# Nanobody substitutions on the surface of a Woesearchaeota ferredoxin

The surface covered by this nanobody, on a ferredoxin from Candidatus Woesearchaeota, combined a largely acidic stretch running from a helix into a loop with a neighbouring cysteine-bearing loop, a few strand residues and the chain's tail. All structures and outcomes here came from computation: they are plausible predictions that no experiment has checked.

Target sequence: MGAVKFKDTVIPVEDGEPIRDACEQLGVPFGCRSGLCGTCMITIEEGENNLTELTPEEESMDRDRKHRLACQTQIRQNSITITFDEV

Starting nanobody: QVQLVESGGGLVQAGGSLRLSCAASGYTSSLGTSGWFRQAPGKEREGVAAMNKAGTAALYADSVKGRFTISRDKGKNTVYLQMDSLKPEDTATYYCAARDSSHKSRGWSHWGQGTQVTVSS

Backbone model:
């Protein structure tokens, strides 16, 4: 069982599942589903190795292992701790 | 500081092709991801295509996949959008855009003024 953490809030995410819904619940803004807008970018403070590899969409948008698109990214296992710019 | 200027728009019949160009000038070393957006009258601006700074990976909206191709000049100051098999629903003002080179950048920070593409039936 994985999780996404922001400040004192922890949202569980099943291993291998997208983190999109958990990130949205934590207040990450979303503008599109394709990754083209870049609005859902998050910074991984801890646990970047617990996420799956960069997706082709993230590579196209010049993402790296610590700066991911919440709409494109899946948790492999365990926890991640995120930050993001609140709108 | 950085200017993006689109060209290559125009009137074309359905099934035809156009090639849009986006020339960047100024402090272009600060630019990262390149992209194309479009906006039809009465609709929200939508993403069309994006390409990473290195020119090794590209992302397309589903509505244009297989018909449009984004590319970069070897000199890196010009980005292209090849539009093939054009349809009337592709009619819009097309904007080139660029992100800052920082991995922390969330949005598209640089925009051209747009070029009109009109596809007639």
């Amino acid at each position: 069982m994985g999780a996404v953490k922001f400040k004192d809030t922890v949202i569980p995410v099943e291993d291998g599942e997208p983190i999109r819904d958990a990130c949205e619940q934590l207040g990450v803004p979303f503008g599109c589903r394709s990754g083209l807008c870049g609005t859902c970018m998050i910074t991984i403070e801890e646990g970047e190795n617990n996420l799956t590899e960069l997706t082709p969409e993230e590579e196209s948008m010049d993402r790296d292992r610590k700066h991911r698109l919440a709409c494109q990214t899946q948790i492999r296992q365990n926890s991640i701790t995120i930050t993001f710019d609140e709108v | 500081q950085v200017q993006l200027v689109e060209s290559g728009g125009g009137l074309v019949q359905a099934g035809g092709s156009l090639r849009l160009s986006c020339a960047a000038s100024g402090y272009t070393s600060s630019l990262g991801t390149s992209g194309w957006f479009r906006q039809a009258p009465g609709k929200e601006r939508e993403g069309v295509a994006a390409m990473n700074k290195a020119g090794t990976a590209a992302l397309y909206a589903d509505s244009v996949k297989g018909r449009f191709t984004i590319s970069r000049d070897k000199g890196k100051n010009t980005v292209y959008l090849q539009m093939d098999s054009l349809k009337p629903e592709d009619t819009a003002t097309y904007y080139c855009a660029a992100r800052d080179s920082s991995h922390k950048s969330r949005g598209w920070s640089h925009w051209g003024q747009g070029t009109q593409v009109t596809v007639s039936s």

Residues are numbered sequentially along each chain, without an antibody numbering scheme. At the start, the binder's CDR1 and CDR2 lay mainly along target Glu57 to Asp62, while CDR3 spanned from target Leu36 and Cys37 to His67 and Asp85. Every substitution was in the binder, and each mutant was made from, and compared with, the best design so far.

## 1. p.Thr33Asn and p.Leu59Met

Binder Thr33 in CDR1 hydrogen-bonded to target Asp62 and the Met61 backbone, while binder Leu59 in CDR2 rested against target Leu36, Glu57 and Met61. Replacing both lowered predicted affinity.

The methionine reached further, adding target Gly35 and Ser60, but the asparagine only leaned on target Met61 and kept none of the threonine's hydrogen bonds. That loss may have outweighed the broader packing, though the substitutions were not separated.

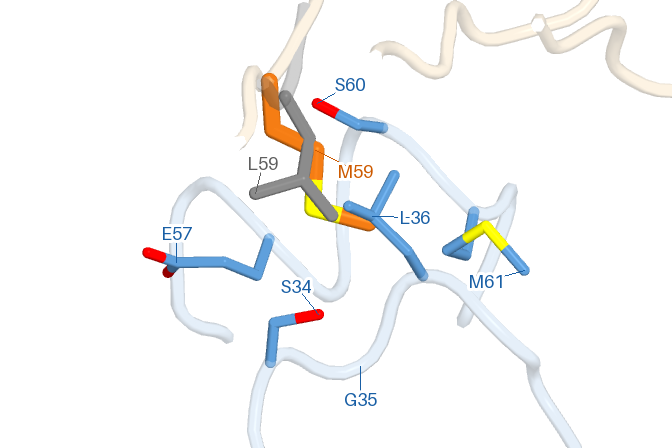
Binder p.Leu59Met near target Leu36, Glu57 and Met61, with the old side chain gray, the new one orange and target residues blue. Only one of the repeated predictions is pictured each time, with dashes for its possible hydrogen bonds; some don't hold up in repeat predictions, and the text doesn't count them.

## 2. p.Asn52Asp and p.Leu59Pro

Binder Asn52 in CDR2 hydrogen-bonded to the backbone of target Glu59 and paired main chain to main chain with target Ser60. Leu59 sat against target Leu36, Glu57 and Met61. The mutant was inferior by the score.

The aspartate merely grazed target Ser60, the proline lost target Met61, and binder Thr33 shifted toward target Ser60. Aspartate cannot donate a hydrogen bond as an amide does, and proline lacks a backbone NH, so either could have unsettled CDR2.

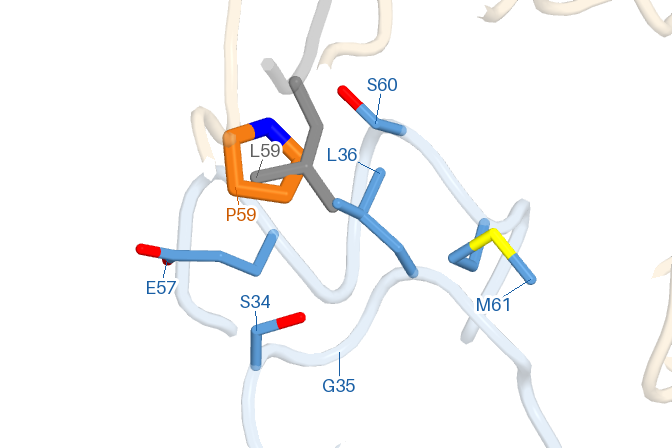
Binder p.Leu59Pro with target Leu36, Glu57, Ser60 and Met61.

## 3. p.His103Lys

In CDR3, binder His103 hydrogen-bonded to target Arg63 and the Asp62 backbone, and lay against target Asp64 and His67. With lysine there, predicted affinity increased, and this mutant became the best design so far.

Lysine kept the hydrogen bonds and the target His67 contact, though not the packing on Asp64. Elsewhere, binder Gly107 gained a backbone hydrogen bond with target Gly38, binder Arg106 reached target Pro29, and binder Arg99 moved from target Met61 to Met41. A flexible, positive side chain probably suited the acidic surroundings and let the loop settle.

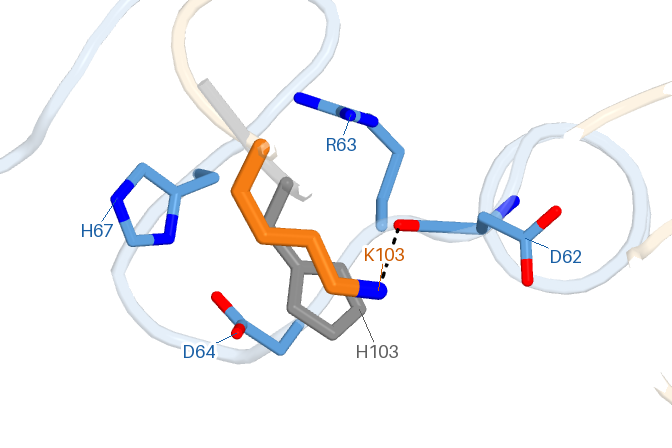
Binder p.His103Lys with target Asp62, Arg63, Asp64 and His67.

## 4. p.Lys104Tyr

Binder Lys104 only brushed target Thr43 and His67. Tyrosine in its place was expected to hurt.

The ring did pack against target His67, so the contacts did not explain the result. Removing a positive charge near an acidic target may have cost more than the packing returned.

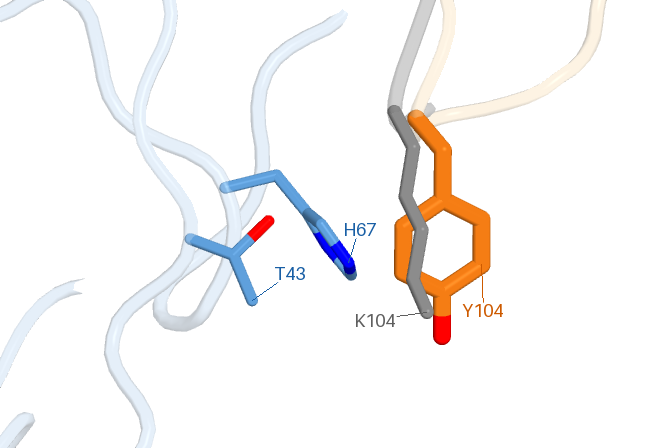
Binder p.Lys104Tyr beside target Thr43 and His67.

## 5. p.Lys103Asn

The recently introduced binder Lys103 hydrogen-bonded to target Asp62 and Arg63 and touched His67. Predicted affinity decreased when it became asparagine.

The new residue made only glancing contact with target Arg63, and the bond between binder Gly107 and target Gly38 disappeared. Histidine and lysine had both reached the target Asp62 backbone, which suggested that asparagine was too short.

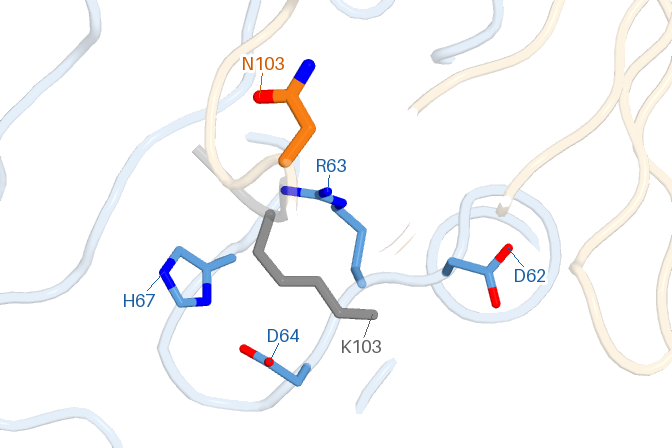
Binder p.Lys103Asn with target Asp62, Arg63, Asp64 and His67.

## 6. p.Ala57Tyr and p.Arg106Glu

Binder Ala57 sat against target Glu59 and Ser60. Binder Arg106 lay across target Pro29, Thr39 and Asp85, hydrogen-bonding to the backbones of Thr39 and Asp85. This pair was far inferior by the score.

Tyrosine kept the alanine's partners, but glutamate retained just a faint touch on target Met41. Binder Lys103 also surrendered its hydrogen bonds to its neighbour Lys104. Charge reversal near the target's acidic tail seemed the likelier cause, although the tyrosine could have contributed.

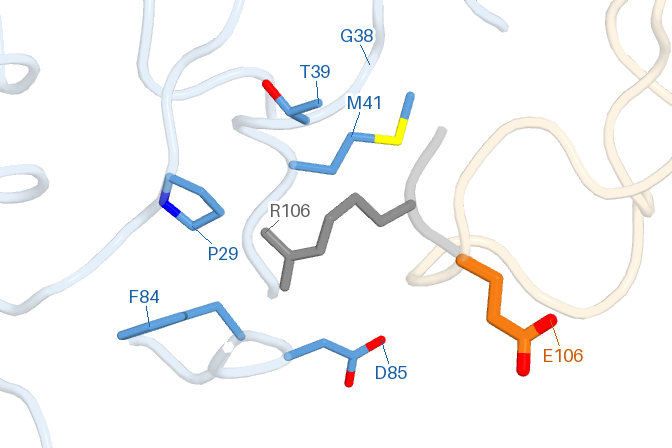
Binder p.Arg106Glu with target Pro29, Thr39, Met41 and Asp85.

## 7. p.Leu59Tyr

Binder Leu59, lying against target Leu36, Glu57 and Met61, was this time replaced alone. The substitution was expected to hurt.

Tyrosine gained a backbone hydrogen bond to target Ser60 but lost Met61, and binder Asn52 let go of target Glu59. The larger, rigid ring apparently fitted less well and nudged the rest of CDR2.

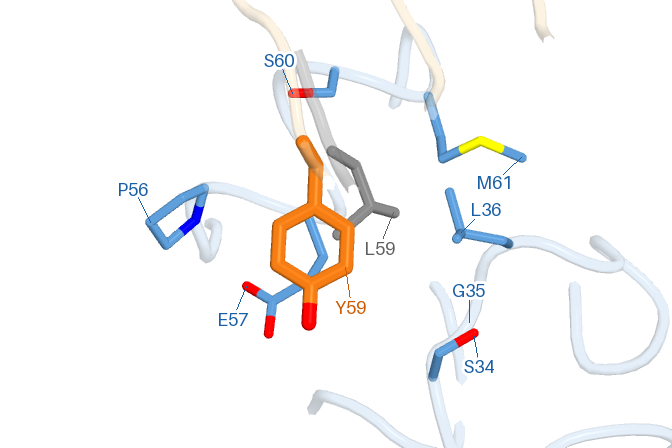
Binder p.Leu59Tyr with target Leu36, Glu57, Ser60 and Met61.

## 8. p.Ala58Ser and p.Trp108Tyr

Binder Ala58 hydrogen-bonded through its backbone to target Ser60. Binder Trp108 bonded to the backbones of target Leu36 and Cys37 and packed against Cys37 and Met61. Predicted affinity fell with the double substitution.

Serine preserved the alanine's bond. Tyrosine preserved the packing but lost the bond to target Cys37, and binder Asn52 lost its bond to target Glu59. The smaller ring may have filled the site less well, but its effect was not isolated.

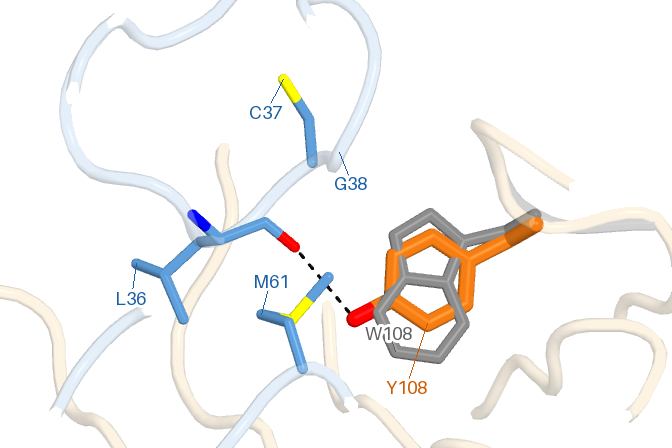
Binder p.Trp108Tyr with target Leu36, Cys37, Gly38 and Met61.

## 9. p.Thr33His and p.Asn52Phe

Between them, binder Thr33 and Asn52 hydrogen-bonded along target Glu59 to Asp62. Putting rings at both positions was expected to hurt greatly.

The model could not place this mutant reliably, leaving no new contacts to interpret. Bulky side chains plausibly crowded a spot where small polar ones had approached the target backbone.

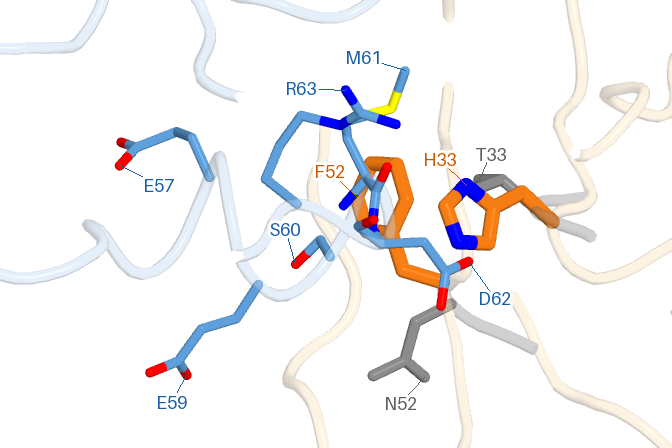
Binder p.Thr33His and p.Asn52Phe laid onto the earlier design's pose, near target Glu59, Ser60, Met61 and Asp62.

## 10. p.Asn52Lys and p.Lys104Arg

Binder Asn52 held target Glu59 and Ser60, whereas binder Lys104 scarcely reached target Thr43 and His67. Predicted affinity dropped sharply.

No dependable binding pose emerged. The arginine was a conservative change at the edge, so suspicion fell mainly on position 52, where a positive charge may have been no substitute for a short, well-placed amide.

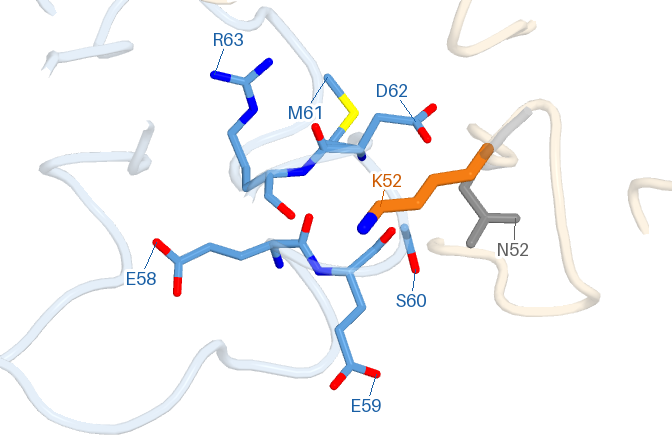
Binder p.Asn52Lys laid onto the earlier design's pose, near target Glu59, Ser60 and Asp62.

## 11. p.Lys53Glu

Binder Lys53 used its backbone to hydrogen-bond to target Asp62. By the score, the glutamate version was inferior.

That bond survived, and CDR3 picked up some contacts, but binder Thr33 lost its bond to target Met61 and binder Leu59 lost its packing there. Repulsion between the new carboxylate and target Asp62 was a reasonable explanation.

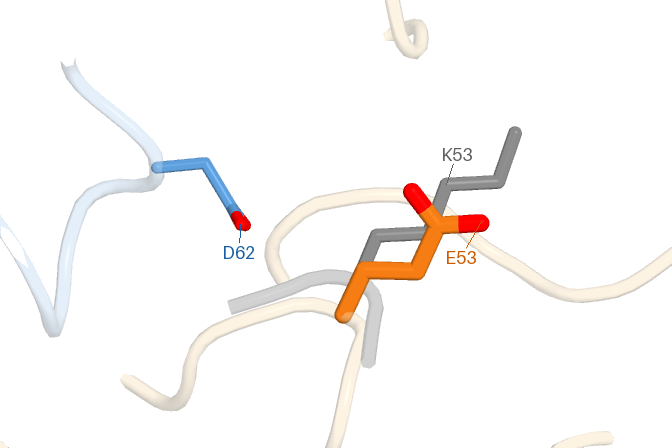
Binder p.Lys53Glu beside target Asp62.

## 12. p.Asn52Phe and p.Ser102Ala

Binder Asn52, bonded to target Glu59 and Ser60, was changed together with binder Ser102, which just skimmed target Arg63. The result was a large decrease in predicted affinity.

Again the pose was too uncertain to read. Phenylalanine at 52 had now given this result with Thr33 intact and only a mild accompanying change, strengthening the inference that the asparagine mattered.

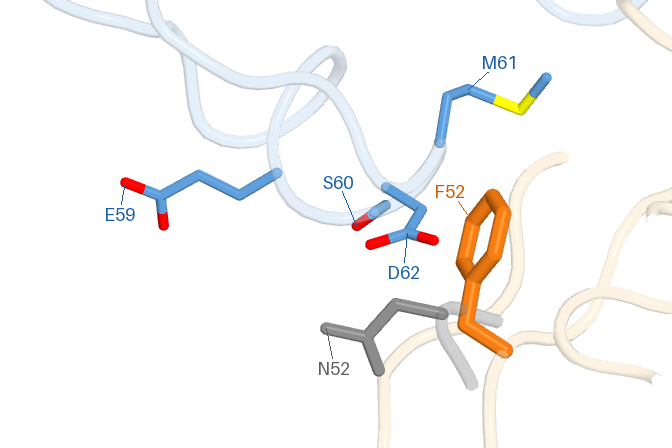
Binder p.Asn52Phe with target Glu59, Ser60, Met61 and Asp62.

## 13. p.Leu59Asn

Here a polar residue of similar size replaced binder Leu59, the neighbour of target Leu36, Glu57 and Met61. The mutant proved inferior by the score.

Asparagine found a hydrogen bond to the target Ser34 backbone but lost Met61, while binder Ala58 lost its bond to target Ser60. Taken with the tyrosine result, this suggested a preference for a medium-sized, nonpolar side chain.

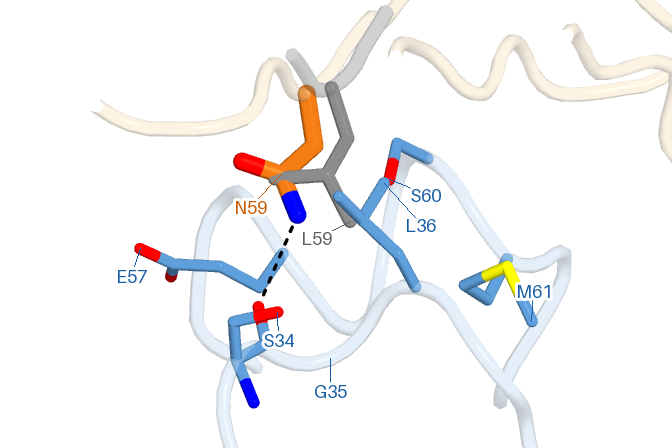
Binder p.Leu59Asn with target Ser34, Leu36, Glu57 and Met61.

## 14. p.Ala58Ile and p.Trp108Arg

Binder Ala58 bonded to target Ser60, and binder Trp108 bridged target Leu36, Cys37 and Met61. These substitutions were expected to hurt severely.

The model found no trustworthy arrangement for the complex. Arginine would have put a charge against nonpolar side chains, and branched isoleucine might have disturbed CDR2; their shares could not be separated.

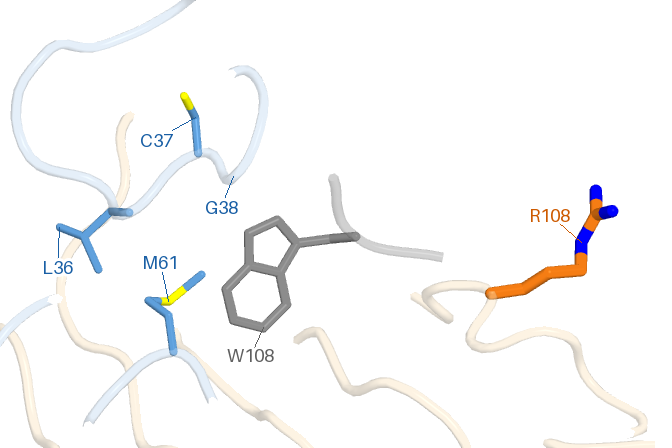
Binder p.Trp108Arg laid onto the earlier design's pose, near target Leu36, Cys37 and Met61.

## 15. p.Leu59Pro and p.Trp108Thr

Binder Leu59 and Trp108 both contacted target Leu36 and Met61. With both replaced, the design was far inferior by the score.

Its position on the target could not be established with confidence. Proline at 59 had still allowed a pose in mutant 2, so losing the tryptophan's broad ring, alone or together with the leucine, probably stripped too much cover from this patch.

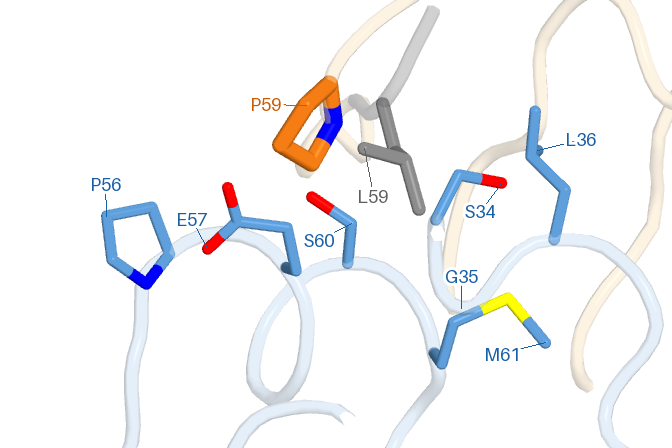
Binder p.Leu59Pro laid onto the earlier design's pose, near target Leu36, Glu57 and Met61.

## 16. p.Gly32Ser and p.Ser105Lys

Binder Gly32 lay at the fringe of target Asp62, and binder Ser105 at the fringe of target Met41. The pair was expected to help, and the mutant became the best design so far.

Both new residues stayed peripheral, with the lysine also brushing target Asp85. Binder Lys103 gained packing on target Asp64, while binder Arg106 lost its bond to target Thr39. These small shifts did not clearly explain the gain. Extra positive charge near the acidic tail or a stiffer CDR1 could have been responsible.

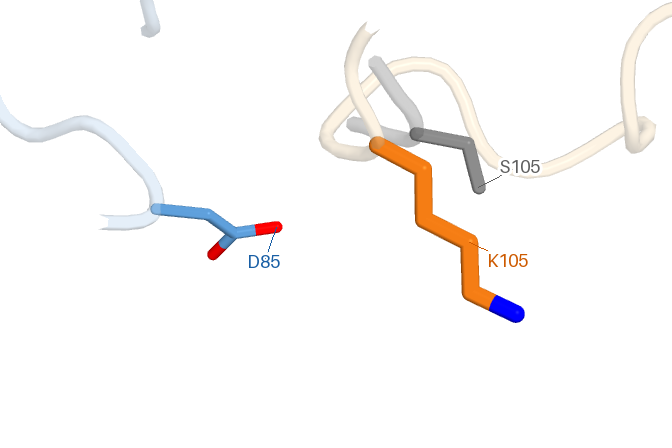
Binder p.Ser105Lys near target Asp85.

## What this ferredoxin asked of a binder

The best design overall was mutant 16, carrying p.Gly32Ser, p.His103Lys and p.Ser105Lys. It was far superior to the starting nanobody by the score, although its predicted interface was only moderately confident.

Final nanobody: QVQLVESGGGLVQAGGSLRLSCAASGYTSSLSTSGWFRQAPGKEREGVAAMNKAGTAALYADSVKGRFTISRDKGKNTVYLQMDSLKPEDTATYYCAARDSSKKKRGWSHWGQGTQVTVSS

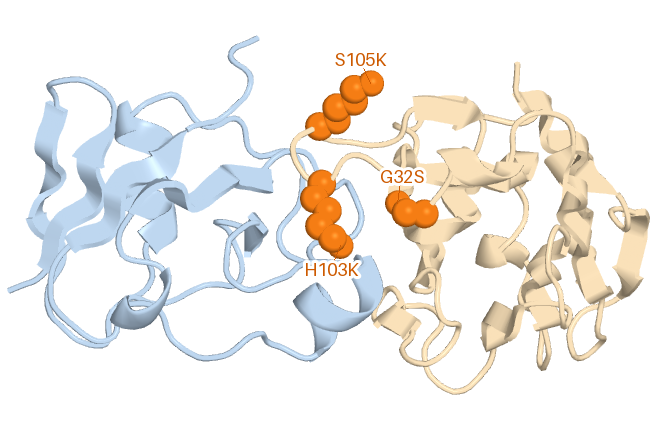
The final complex, with the target pale blue, the binder pale orange and the side chains that differ from the start shown as orange spheres.

The predictions favored small polar residues, binder Thr33 and Asn52, for hydrogen bonding along target Glu59 to Asp62. Around target Leu36 and Met61 they favored leucine at binder position 59 and tryptophan at 108, which combined a broad ring with bonds to the target backbone. The evidence for positions 33, 52 and 108 came entirely from paired substitutions.

Around that core, the predictions favored long, positive side chains on the binder: Lys103 beside target Asp62 to Asp64, Arg106 toward target Asp85, and Lys53, Lys104 and possibly Lys105 at the rim. They argued against acidic residues facing this surface, bulk at binder position 52, a short side chain at 103, and smaller or more polar replacements at 59 and 108.